Client: How does a binder grip a surface where acidic side chains lie among exposed aromatic rings, a methionine and small polar groups? My target is a bacterial DNA mimic protein DMP19 C-terminal domain-containing protein.

Target sequence: MTPADLLGEFSFKIYEPPLSEMREDCRIYDLSDPAAVLMLIIDFETEVSMNGINNFLGNSSGQYAHETVAALQTIGAQTQAILLQKILIVAANAGMTHDAIQADRSGLEEFSITSFQELHGDKWDAASHEIQEIEAVIDYTEMMSCAESYVERYSAQIHQALGISLD

Starting minibinder: SFRLLRKGKYLERLLGRVLEYVEENFPEDVAEEFEELIDNVMEDISQENKDKIIDLLKKLGIQESIVEASKMKQDNYMKFVEEEQQ

Consultant: It has to cover greasy patches while giving partners to the polar groups it buries. Every structure and outcome here is a prediction, untested by experiment.

Client: What does Y10M do in the binder's first helix?

Consultant: It is predicted to be very harmful. Y10 lies against target Y15, T46, E47 and M50 and hydrogen-bonds to E47 and N51. The mutant has no reliable binding pose, probably because methionine offers neither ring nor hydroxyl.

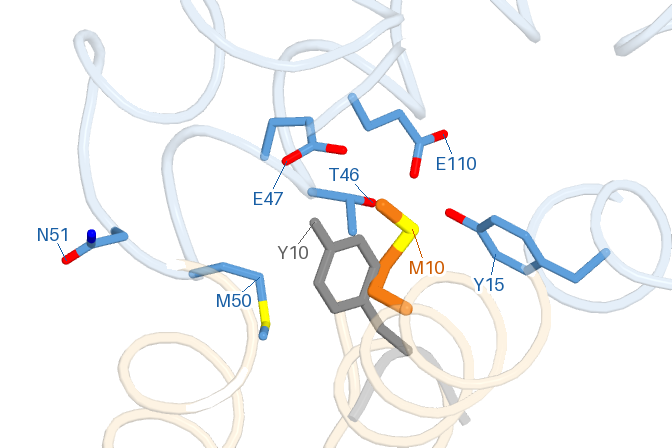
Y10M near target Y15, E47, M50 and N51, with the old side chain gray, the new one orange and target residues blue. The close-ups each come from a single predicted structure, whose polar contacts are dashed; some don't hold up in repeat predictions, and the text doesn't count them.

Client: And N76V, in the fourth helix?

Consultant: The modelled interface deteriorates. N76 touches target M50 and hydrogen-bonds to its backbone. Valine's side chain cannot make that bond, which may explain why the mutant's placement is uncertain.

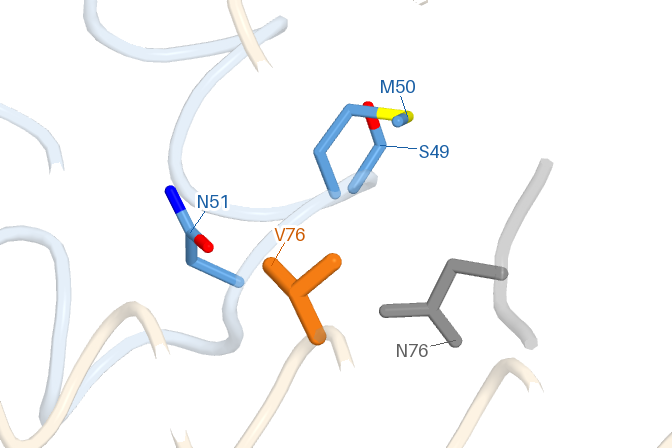
N76V laid onto the parent's pose, beside target S49, M50 and N51.

Client: What about Y10L?

Consultant: The predicted effect is strongly negative, with no dependable pose. Leucine, like methionine, cannot replace the hydrogen bonds to target E47 and N51, suggesting that hydrophobicity alone is insufficient here.

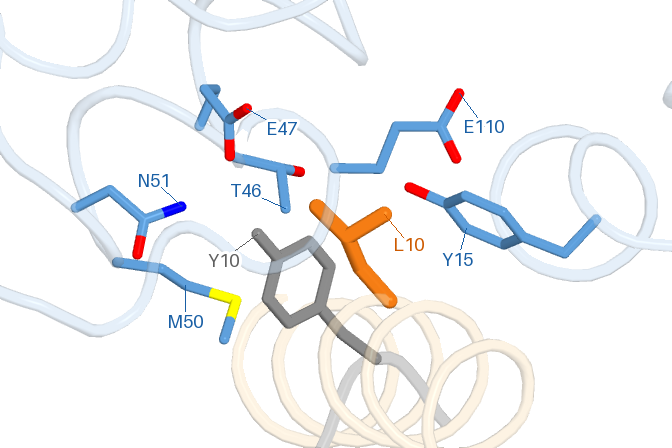
Y10L beside target Y15, T46, E47, M50 and N51.

Client: How does A69S fare in the fourth helix?

Consultant: It is predicted to be helpful, and this mutant becomes the parent. Neither alanine nor serine keeps a steady target contact here. Binder Y21 gains packing against target I113, but the contacts leave the cause unclear.

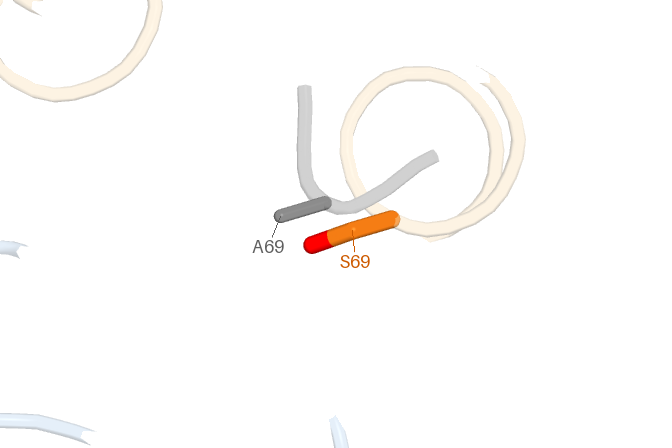
A69S, with no target residue near enough to draw.

Client: What about L5F, in the first helix?

Consultant: It is expected to reduce affinity. Both side chains rest on target F12, while binder R6 loses its packing against target S11. The bulkier ring may disturb its neighbour without gaining a partner.

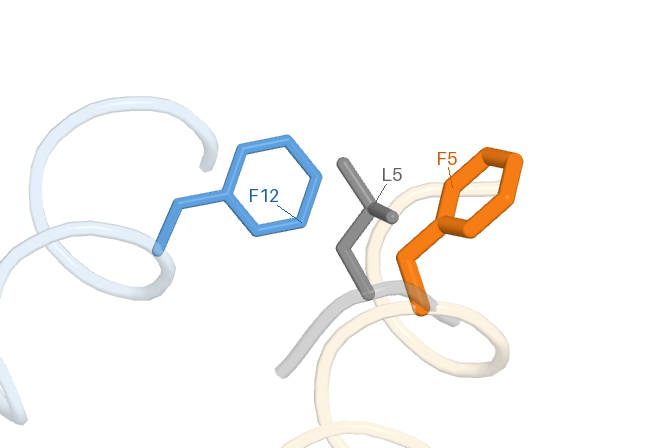
L5F beside target F12.

Client: Suppose F2Y and Y10W come together?

Consultant: The modelled interface deteriorates sharply. In this parent, F2 covers target G8, E9 and F12; Y10 meets T46, E47, M50 and F111 and hydrogen-bonds to E47, N55 and N59. The mutant cannot be placed reliably. Tryptophan may be too large, but either mutation could contribute.

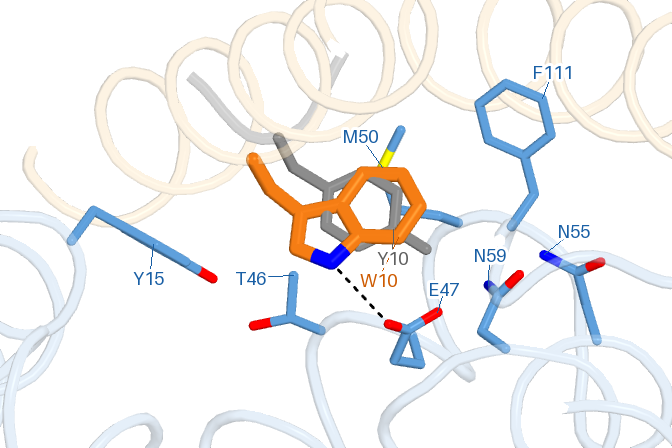
Y10W among target E47, M50, N55, N59 and F111.

Client: And Y10V with Y21W?

Consultant: That pair is predicted to be very harmful, leaving no convincing pose. Valine lacks tyrosine's reach and hydroxyl, and Y21W enlarges a first-helix residue that touches target I113. Losing Y10 could suffice, although the effects aren't separated.

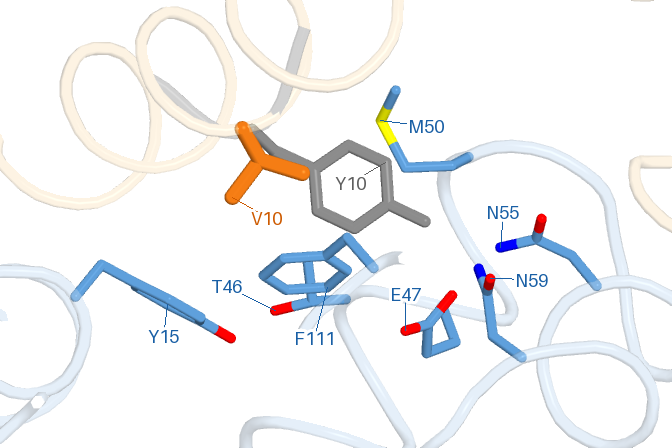
Y10V near target T46, E47, M50 and F111.

Client: What happens with R6N plus Y10D?

Consultant: Expected affinity falls steeply. Binder R6 forms a salt bridge with target E45, hydrogen-bonds to S11 and T46, and lies against S11, Y15 and I42. The mutant's pose is unresolved. Removing a positive charge while putting a carboxylate near target E47 plausibly suits this acidic surface poorly.

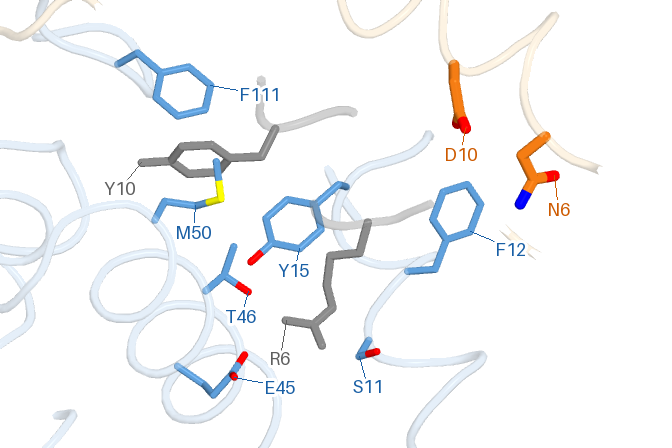
R6N and Y10D laid onto the parent's pose, near target S11, E45, T46 and M50.

Client: And R6F alone?

Consultant: Its predicted effect is strongly negative, and no trustworthy pose emerges. Phenylalanine offers bulk but cannot pair with target E45 or hydrogen-bond to S11 and T46, so arginine's polar tip seems important.

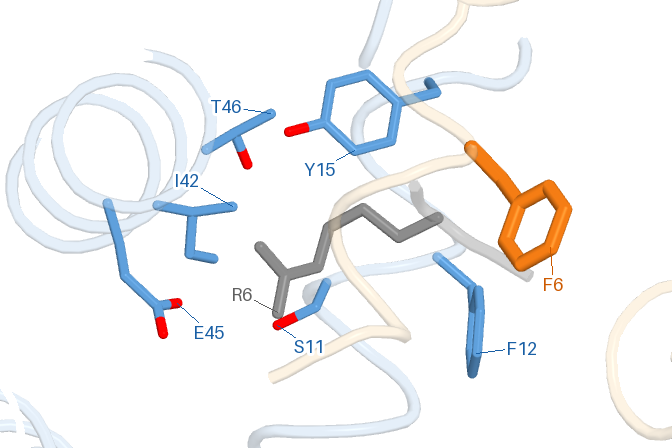
R6F beside target S11, I42, E45 and T46.

Client: What about K7Y with L14H, both in the first helix?

Consultant: The modelled interface improves greatly, and both join A69S in the parent. K7 has a salt bridge to target E45, a hydrogen bond to S49 and contact with M50. Y7 hydrogen-bonds to E45 and S49 while lying across both, plus T46 and M50. H14 rests on target F111, which L14 only grazes.

Elsewhere, binder V18 gains contact with F111, and binder K9 bonds to the target F12 backbone. Y10 trades its bond to target N55 for N51 and leaves F111, while binder R13 loses a salt bridge to target E110. Y7's broader coverage is a plausible reason for the gain, but neither mutation is assessed alone.

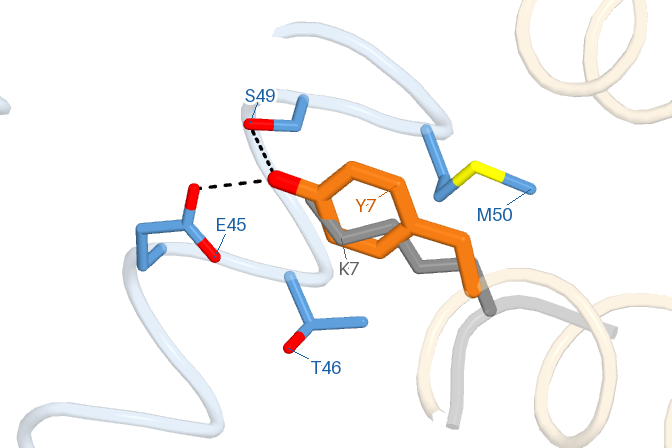
K7Y beside target E45, T46, S49 and M50.

Client: How about H14L together with I66V?

Consultant: They are predicted to be harmful. Restoring leucine loses position 14's contact with target F111, and fourth-helix position 66 shifts from F111 to I113. Binder R17 also leaves F111. Poorer coverage of that loop may be responsible, though the blame cannot be divided.

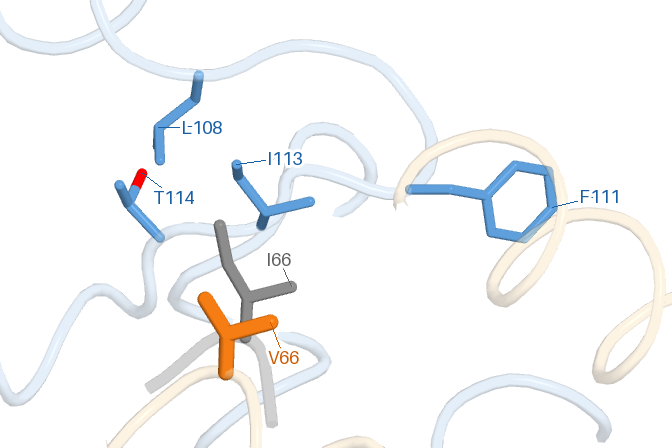
I66V near target L108, F111, I113 and T114.

Client: What does L11V do in the first helix?

Consultant: It is expected to reduce affinity. Either residue merely brushes target M50, but binder V18 loses contact with target F111. The effect may be indirect, since valine is shorter and less comfortable in helices.

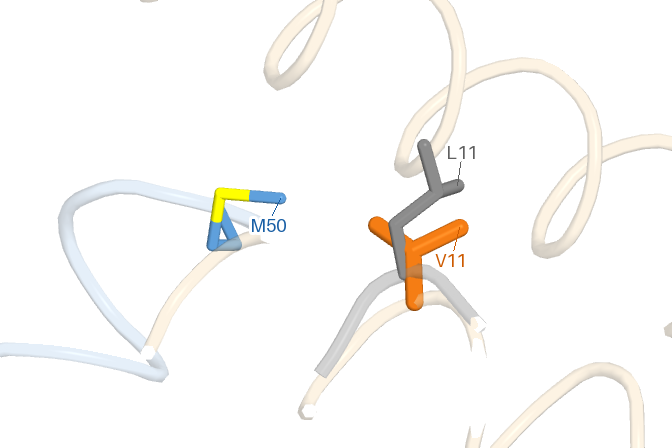
L11V beside target M50.

Client: And Y10D with Q63I?

Consultant: The modelled interface deteriorates severely, and the pose becomes uncertain. Binder Q63, in a loop, only skims target S112, whereas Y10 is well packed and bonded to E47 and N51. Aspartate is the likelier culprit, though Q63I isn't isolated.

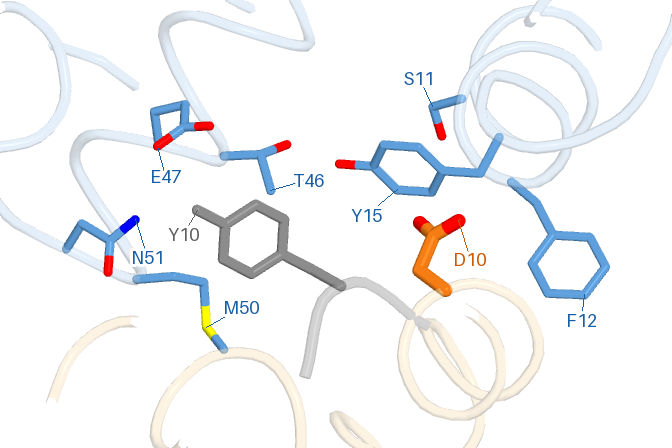
Y10D laid onto the parent's pose, near target Y15, E47, M50 and N51.

Client: What about F80Y, in the fourth helix?

Consultant: It is predicted to be harmless but no advantage, so the parent keeps F80. Both rings cover target S49 and M50. Tyrosine adds a hydrogen bond to the S49 backbone, perhaps offset by binder K73 losing its packing against target N51.

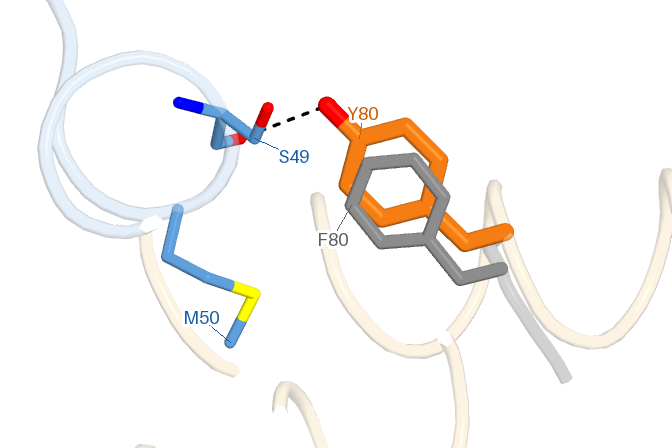
F80Y beside target S49 and M50.

Client: And K73V, in the same helix?

Consultant: The predicted effect is positive, and the mutation is kept. K73 touches and hydrogen-bonds to target N51; valine gives up the bond but nestles against both M50 and N51. A compact hydrophobic group may suit the methionine better. Binder R6 adds packing against target Y15 and T46, and binder N76 bonds to the S49 backbone, although K9 loses its bond to target F12.

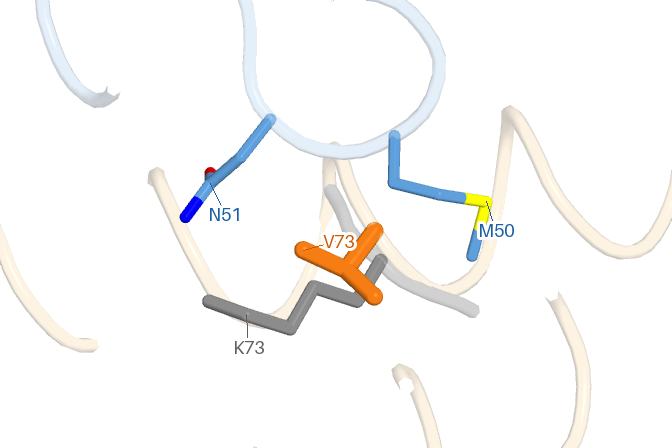
K73V beside target M50 and N51.

Client: Which design ranks highest overall?

Consultant: The one carrying K7Y, L14H, A69S and K73V, whose predicted interface is confident and far better than the starting one. In this model, S69 hydrogen-bonds to target N51, while H14 shows no steady contact.

Final sequence: SFRLLRYGKYLERHLGRVLEYVEENFPEDVAEEFEELIDNVMEDISQENKDKIIDLLKKLGIQESIVESSKMVQDNYMKFVEEEQQ

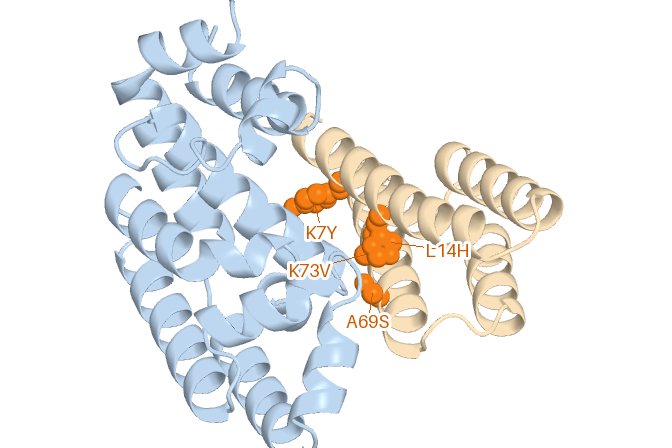
The final complex, with the target pale blue, the binder pale orange and the mutated side chains as orange spheres.

Client: So what does this target want from a binder?

Consultant: The predictions favor side chains that pack and hydrogen-bond at once. On the binder's first helix, that means arginine at 6 for target E45, S11 and T46, and tyrosine at 10 for E47 and N51. Tyrosine at 7, spanning E45 and S49, is favored in combination with H14. Binder F2 and L5 cover target F12.

On the fourth helix, they favor surrounding target M50 with compact valine at 73, backbone-bonding asparagine at 76, and phenylalanine or tyrosine at 80, with serine at 69 near target N51. They disfavor replacing R6 or Y10, phenylalanine at 5, valine at 11 or 76, and pairing H14L with I66V.